Mutations in a nanobody designed against a HicB-like antitoxin domain

The target was the HicB-like antitoxin of toxin-antitoxin system domain-containing protein from Secundilactobacillus malefermentans.

Target sequence: MQNDMVSYPAVLTPLENDHFLISFPDIPGAFATAPCLSDAFSLAVDTLGSALLDRPNLPLPSDPPKNQFGPDGSLTILISVDLTHVA

Starting nanobody (VHH), numbered sequentially along the chain: EVQLVESGGGLVQAGGSLRLSCAASGFTFPIDIMYWYRQAPGKEREWVAAITYDGRQLYADSVKGRFTISRDNSKNTVYLQMNSLKPEDTAVYYCNVQVPTRSPHYDRYWGQGTQVTVSS

Folding the sequences together gives this model.
């Protein structure tokens, strides 16, 4: 088990042209866009890692929603990052 | 050279309005997401609003319904229309662009900031 693993919910929201907005409800201002869903998973990891490097204290993660699919076609997933590999 | 230049700040009474602008120059590619942040004295910098290249607007809860973010992609310029201003909105407002470099790293570019002061 990794000693420095942290996890946060990420919301992947469809945009025009099959792009996706990546957002983190617990981390205001942590956004990215990806050109497709497969890129969105990878970019979400990078976005989370980068956002946590800027903070002296880590935000408290929210519980993910019971239904991972939102009414706007969004998808909520848990994203984990190993803080020892963020640099 | 990359530059972000904010303008439009000033002193206004509570309930008033201001419009901030930020012109970005020196980028060799389309800027994806443009951001507004603010920092009051003695407080941490906080995110205010963001807008994607295709115009999707994102707001912090404290400003929803009062602030409107917009952009002009032909000028690489982002705007923040601030209505119904409150003394709590007093801060230095910063324009921000984040550019992915090598994963997972981002280059972050900040403007110099523009002061907004809301008197009661």
């Amino acid at each position: 088990m990794q000693n420095d693993m942290v996890s946060y919910p990420a919301v992947l929201t469809p945009l025009e042209n099959d792009h996706f907005l990546i957002s983190f409800p617990d981390i205001p201002g942590a956004f990215a866009t990806a050109p497709c869903l497969s890129d969105a998973f990878s970019l979400a990891v990078d976005t989370l890692g980068s956002a946590l490097l800027d903070r002296p204290n880590l935000p408290l993660p929210s519980d993910p929603p019971k239904n991972q699919f939102g009414p706007d076609g969004s998808l909520t997933i848990l994203i984990s990052v190993d803080l020892t590999h963020v640099a | 050279e990359v530059q972000l230049v904010e303008s439009g700040g000033g002193l206004v009474q509570a309930g008033g309005s201001l419009r901030l602008s930020c012109a970005a120059s020196g980028f060799t590619f389309p800027i994806d997401i443009m951001y507004w942040y603010r920092q009051a004295p003695g407080k941490e910098r906080e995110w205010v609003a963001a807008i994607t290249y295709d115009g999707r607007q994102l707001y912090a809860d404290s400003v929803k319904g009062r602030f409107t973010i917009s952009r002009d992609n032909s000028k690489n310029t982002v705007y923040l229309q601030m209505n119904s201003l409150k003394p709590e909105d007093t801060a230095v407002y910063y324009c921000n662009v984040q550019v992915p470099t090598r994963s997972p790293h981002y280059d972050r570019y900040w403007g110099q900031g523009t002061q907004v002061t809301v008197s009661s």

All structures and binding effects below were computed, and would need experiments to confirm them.

Round 1. I33→D with S103→Y was flagged as probably far looser than the starting sequence, the first working design. Binder I33, in CDR1, had rested against target strand residues F31, A32 and T33, while S103 in CDR3 only grazed target D46. The variant could not be placed reliably. Burying a carboxylate against a largely nonpolar patch is a plausible cause, although the tyrosine may have contributed.

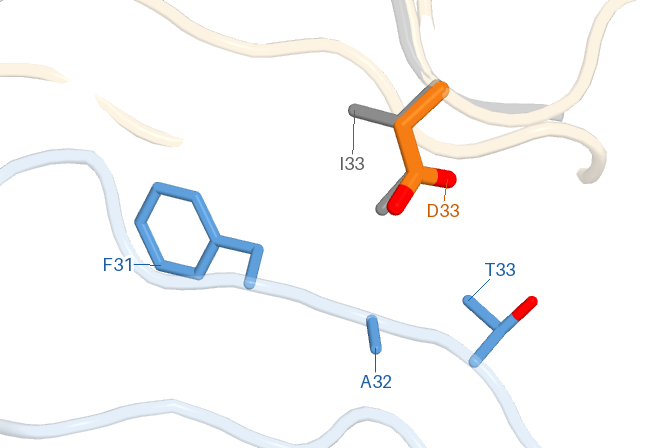
I33→D laid onto the earlier pose beside target F31, A32 and T33, with the old side chain gray, the new one orange and target residues blue. Throughout, dashed lines are the polar contacts of just the one model drawn; the discussion ignores those that don't recur across predictions.

Round 2. For A50→F with Y106→F, predicted affinity declined sharply from the working design. Binder A50 in CDR2 had touched target F31, and Y106 in CDR3 had hydrogen-bonded to target T47 and leaned on S50. No dependable pose emerged. A ring may not fit where alanine sat, but this could not be separated from the loss of the tyrosine hydroxyl.

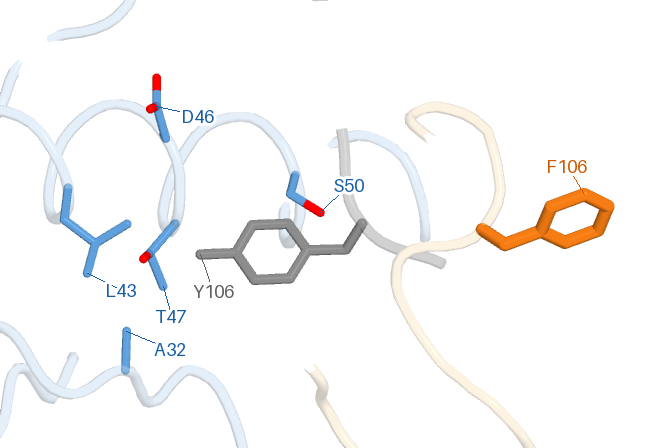
Y106→F laid onto the earlier pose, near target L43, D46, T47 and S50.

Round 3. By the model's reckoning, the L58→M variant bound about as well as the working design, which was retained. Methionine at this CDR2 position covered target L21 and F31 as leucine had, suggesting that either nonpolar chain suited the patch. Elsewhere, binder Q98 gained a hydrogen bond to the target F31 backbone, and binder R108 lost one to target S50.

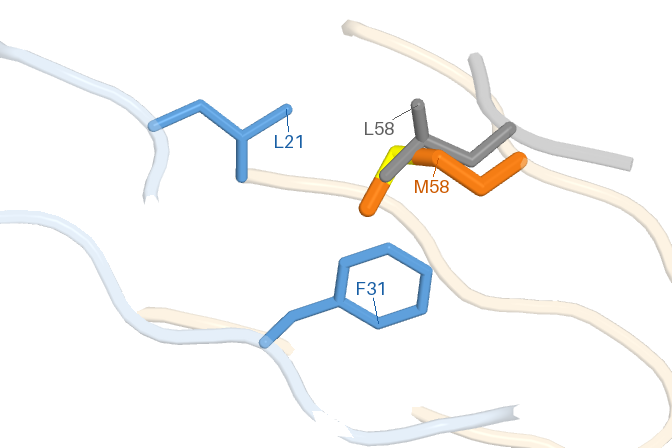
L58→M with target L21 and F31.

Round 4. Y35→F was probably indistinguishable in affinity from the working design and was not kept. The CDR1 tyrosine's hydrogen bond to the target F31 backbone gave way to nonpolar contact with that residue. Binder D32 and A50 lost their contacts, while binder D54 reached target L15 and the E16 backbone, and Y106 met target L43. These gains may have offset the losses.

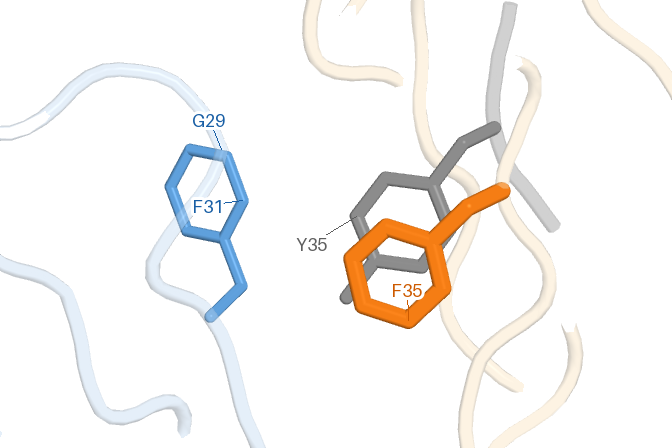
Y35→F with target G29 and F31.

Round 5. A50→G with R56→Q brought a steep fall in predicted affinity, and the working design stood. In CDR2, A50 had lain against target F31 and R56 against target L15. The variant's placement was uncertain. Both mutations shortened side chains covering hydrophobic residues, and glycine may also have loosened the backbone, but neither was tested alone.

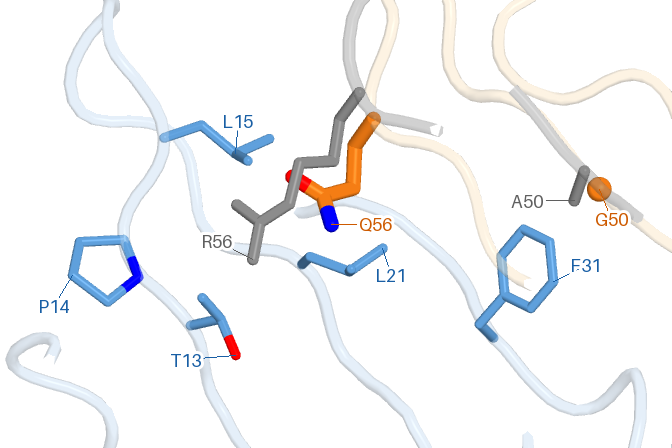
R56→Q and A50→G with target L15, L21 and F31.

Round 6. The model rated R108→Y a weaker binder than the working design. This CDR3 arginine had formed a salt bridge with target D54 and a hydrogen bond to target S50, whereas tyrosine held no lasting contact. Binder P104 and Y106 moved against target L43, and Y106 left S50 and bonded to the T33 backbone. The contacts alone could not show whether the missing charge or the new ring was responsible.

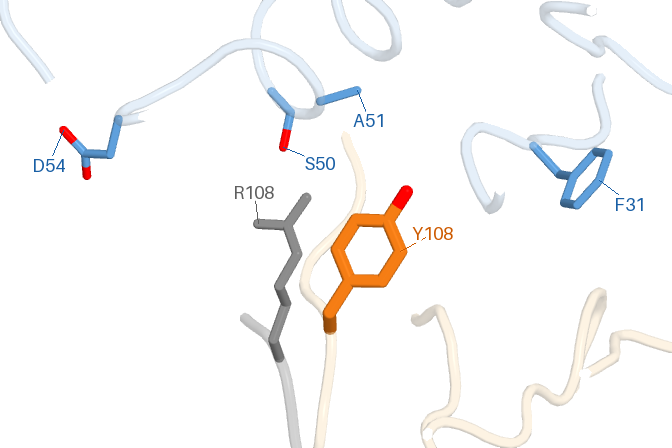
R108→Y with target F31, S50 and D54.

Round 7. R108→G was flagged as probably level with the working design and was not adopted. Glycine gave up the same two interactions, and the pose shifted: binder Q98 replaced Y35 in bonding to the target F31 backbone, and binder T52 met target T33. The salt bridge therefore seemed dispensable, and the previous decline more likely reflected how tyrosine was accommodated.

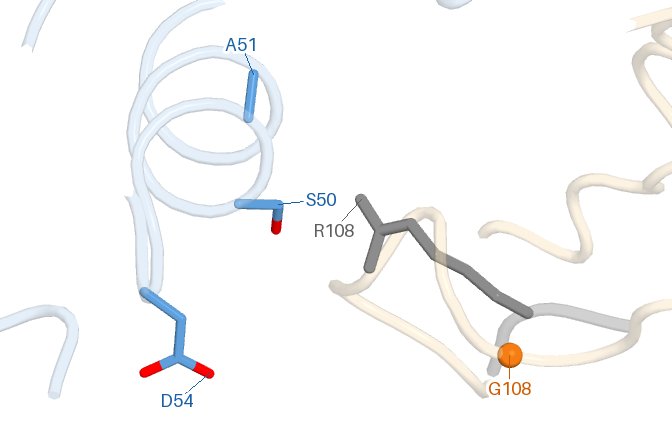
R108→G with target S50, A51 and D54.

Round 8. With D54→E, L58→V, S103→A and P104→H together, predicted affinity dropped far below the working design's. In CDR2, D54 had sat near the like-charged target E16, and L58 had covered target L21 and F31. In CDR3, P104 had pressed on target D46, which S103 only brushed. No reliable complex was obtained. Poorer reach from valine or loss of proline's rigidity could have mattered, but no single mutation could be blamed.

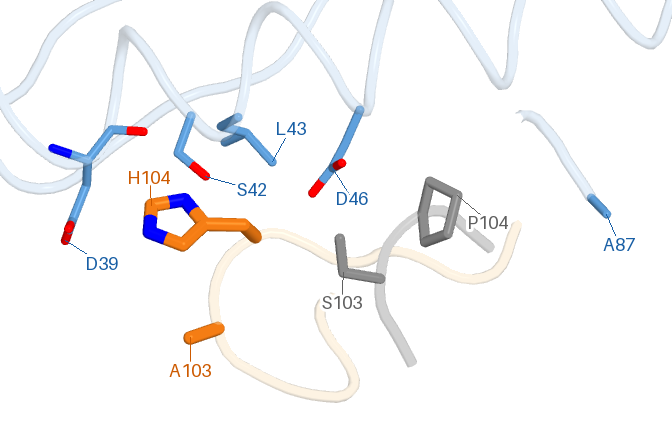
P104→H and S103→A laid onto the earlier pose, near target D39, S42, L43 and D46.

Round 9. In the model, the D54→S variant bound far more weakly than the working design and had no trustworthy pose. Removing the binder's negative charge beside target E16 should have eased repulsion, so the contacts did not explain the result. The aspartate may instead have helped shape the CDR2 turn.

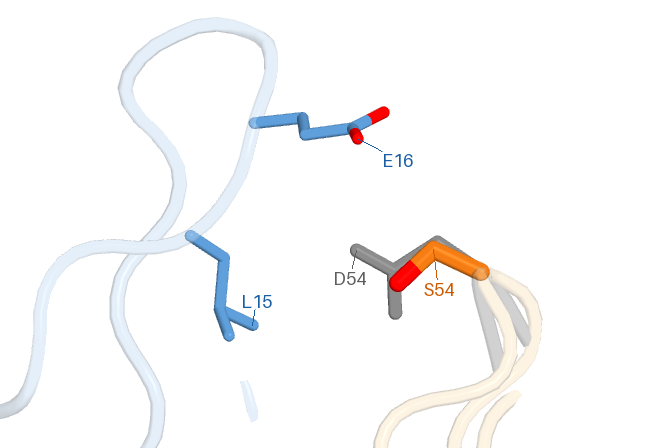
D54→S laid onto the earlier pose, beside target L15 and E16.

Round 10. Y106→W probably bound about as tightly as the working design, which stayed unchanged. Tyrosine's contacts with target T47 and S50 were exchanged for packing of the indole on target A32 and L43, apparently an even trade of polar for hydrophobic contact. Binder Q98 again gained its bond to the target F31 backbone as R108 lost its bond to target S50.

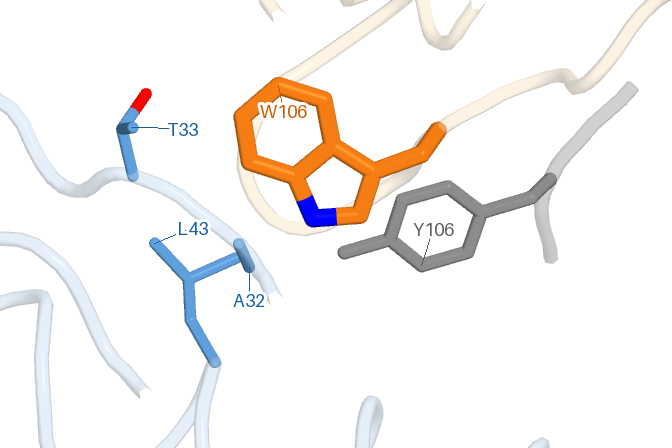
Y106→W with target A32, T33 and L43, the old binder laid onto the new pose.

Round 11. The combination of T52→I, R56→Q, L58→A and Y106→L lowered predicted affinity relative to the working design. Binder I52 settled on target L21, which threonine had scarcely reached. However, Q56 only skimmed target L15 and L21, A58 kept F31 but lost L21, and L106 had no persistent partner. The Q98 and R108 bonds changed as in round 10. Thinner coverage at three positions probably outweighed the gain at one.

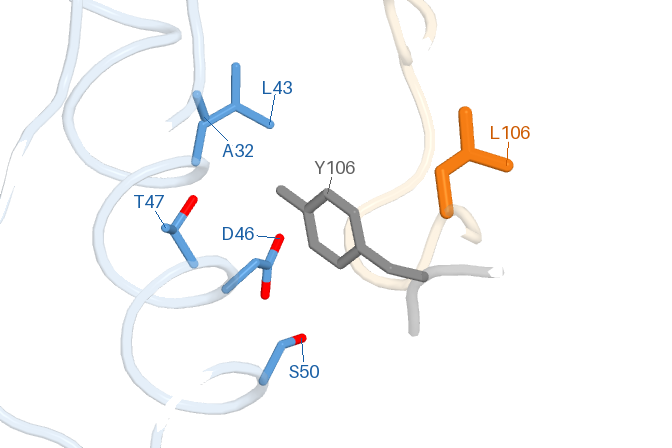
Y106→L with target L43, D46, T47 and S50.

Round 12. By the model's estimate, S103→G with D107→V bound more strongly and became the working design. Neither new CDR3 residue held a stable contact with the target. Elsewhere, binder Y35 met target G29, Q98 bonded to the F31 backbone and P104 reached L43, while Y106 and R108 let go of target S50. The effect was presumably indirect, through loop shape or removal of a negative charge facing an acidic target, and could not be assigned to either mutation.

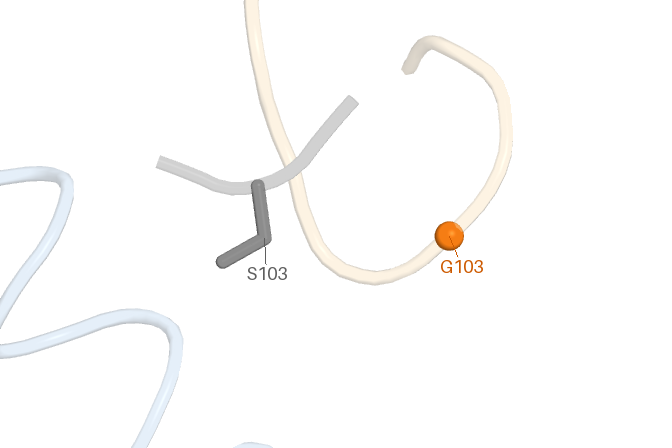
S103→G, with the old binder laid onto the new pose and no target residue near enough to draw.

Round 13. L58→F with P104→L was flagged as probably looser than the working design. Binder F58 still covered target L21 and F31, but L104 left proline's site on target S42 and L43 for D39. A hydrophobic chain is a poor partner for a carboxylate, which may explain the decline, though a cost from the bulkier F58 was not excluded.

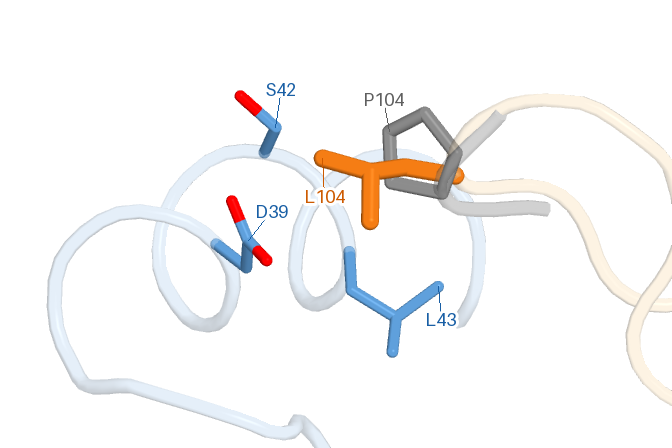
P104→L with target D39, S42 and L43.

Round 14. D32→H caused a large decline in predicted affinity from the working design. The CDR1 aspartate had touched and hydrogen-bonded to target T33, and the variant could not be positioned with confidence. Because those contacts had vanished harmlessly in round 4, histidine's bulk or the lost charge seemed a likelier cause than the lost bond.

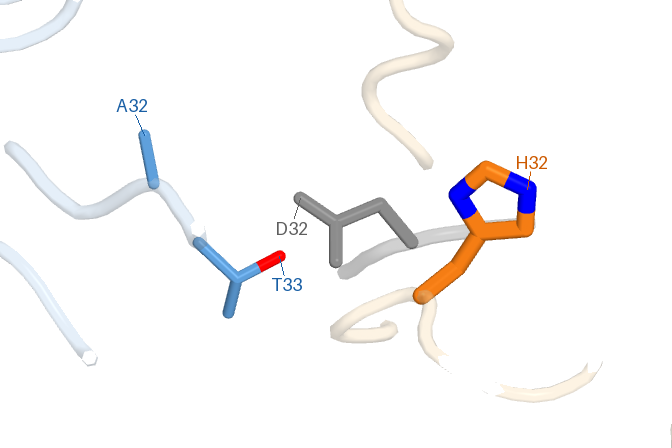
D32→H with target A32 and T33.

Round 15. The model judged the variant carrying D32→H, L58→I, P104→L and H105→L a much weaker binder than the working design, with no settled pose. Previously, binder D32 had contacted target T33, L58 had covered L21 and F31, P104 had met S42 and L43, and H105 had rested on D46. Since D32→H alone had been enough to unsettle the complex, little could be learned about the other three.

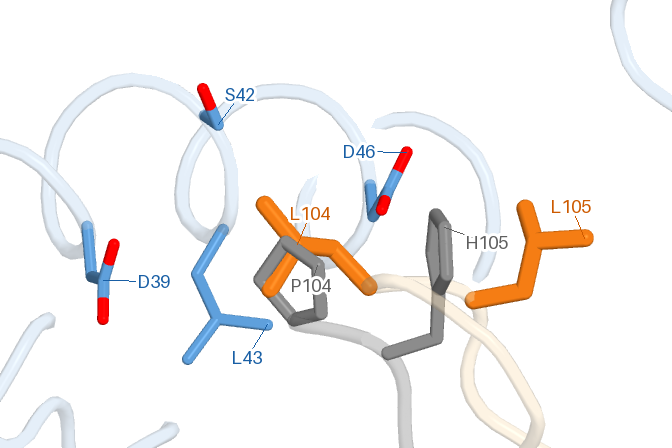
P104→L and H105→L with target D39, S42, L43 and D46.

Round 16. The set T52→L, Y53→R, G103→K and P104→T was probably tighter than the working design and replaced it. Binder L52 extended threonine's contact with target T33 to L15 and L21. K103 formed a salt bridge with target D39, where glycine had offered nothing, and T104 kept contact with target S42. R53, like the tyrosine, had no regular partner, while framework Y37 gained a hydrogen bond to the target G29 backbone. Fuller hydrophobic coverage and charge pairing were both plausible contributors, but neither was isolated.

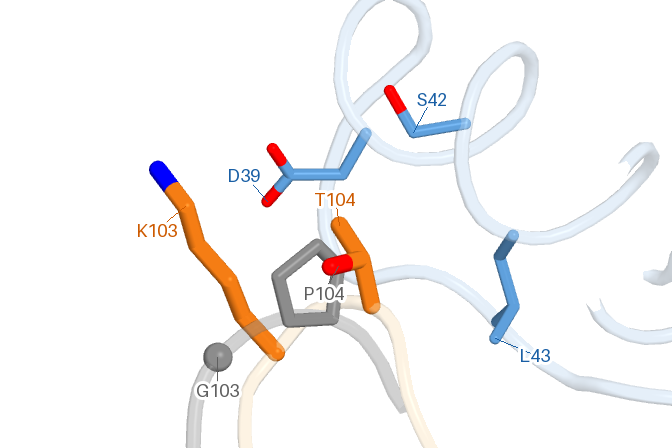
P104→T and G103→K with target D39, S42 and L43.

Round 17. Y106→R improved predicted affinity over the working design and was carried forward. Tyrosine had by then lain against target L43 and T47. Arginine kept the L43 contact and hydrogen-bonded to the target T33 backbone, while its own backbone bonded to target D46. Binder H105 came to rest on D46, D32 lost target T33, and Y35 lost G29. Arginine probably suited the site because its aliphatic stem could lie on the helix while its polar tip reached the strand.

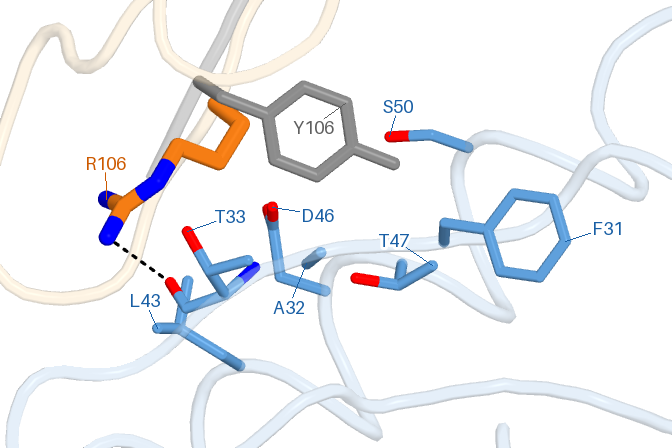
Y106→R with target T33, L43, D46 and T47.

The best design overall was that of round 17, which had a confidently modelled interface and was predicted to bind far better than the start. It carried T52→L, Y53→R, S103→K, P104→T, Y106→R and D107→V.

Final sequence: EVQLVESGGGLVQAGGSLRLSCAASGFTFPIDIMYWYRQAPGKEREWVAAILRDGRQLYADSVKGRFTISRDNSKNTVYLQMNSLKPEDTAVYYCNVQVPTRKTHRVRYWGQGTQVTVSS

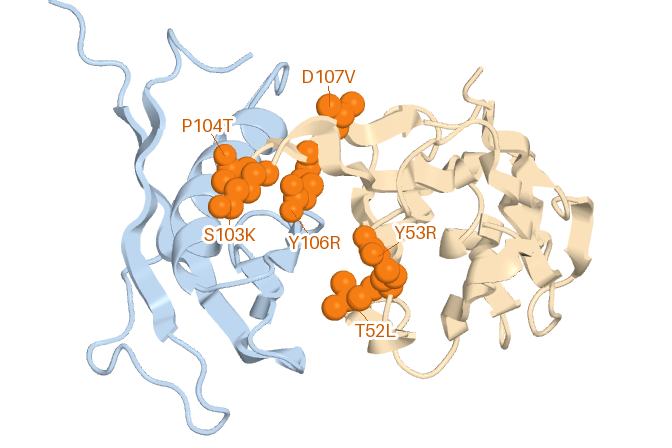
The final complex, with the target pale blue, the binder pale orange and side chains that differ from the start as orange spheres.

The predictions favored broad, mostly nonpolar coverage of target F31 and the nearby L15 and L21, supplied by binder I33, Y35, W47, A50, L52, L58 and the long side chain of R56. Position 58 accepted leucine or methionine. Hydrogen bonds to the target backbone surrounded this patch: Y35 and Q98 to F31, Y37 and R108 to G29, and R106 to T33. Along the target's acidic helix, the favored CDR3 was basic and polar, with K103 paired to D39, T104 beside S42 and L43, H105 bonded to D46, and arginine at 106.

The predictions argued against binder D32→H, D54→S and R108→Y, each unfavorable alone. Less certainly, since these came only in combinations, they disfavored a charge at 33, a larger or smaller residue at 50, shorter side chains at 56 and 58, and leucine at 104.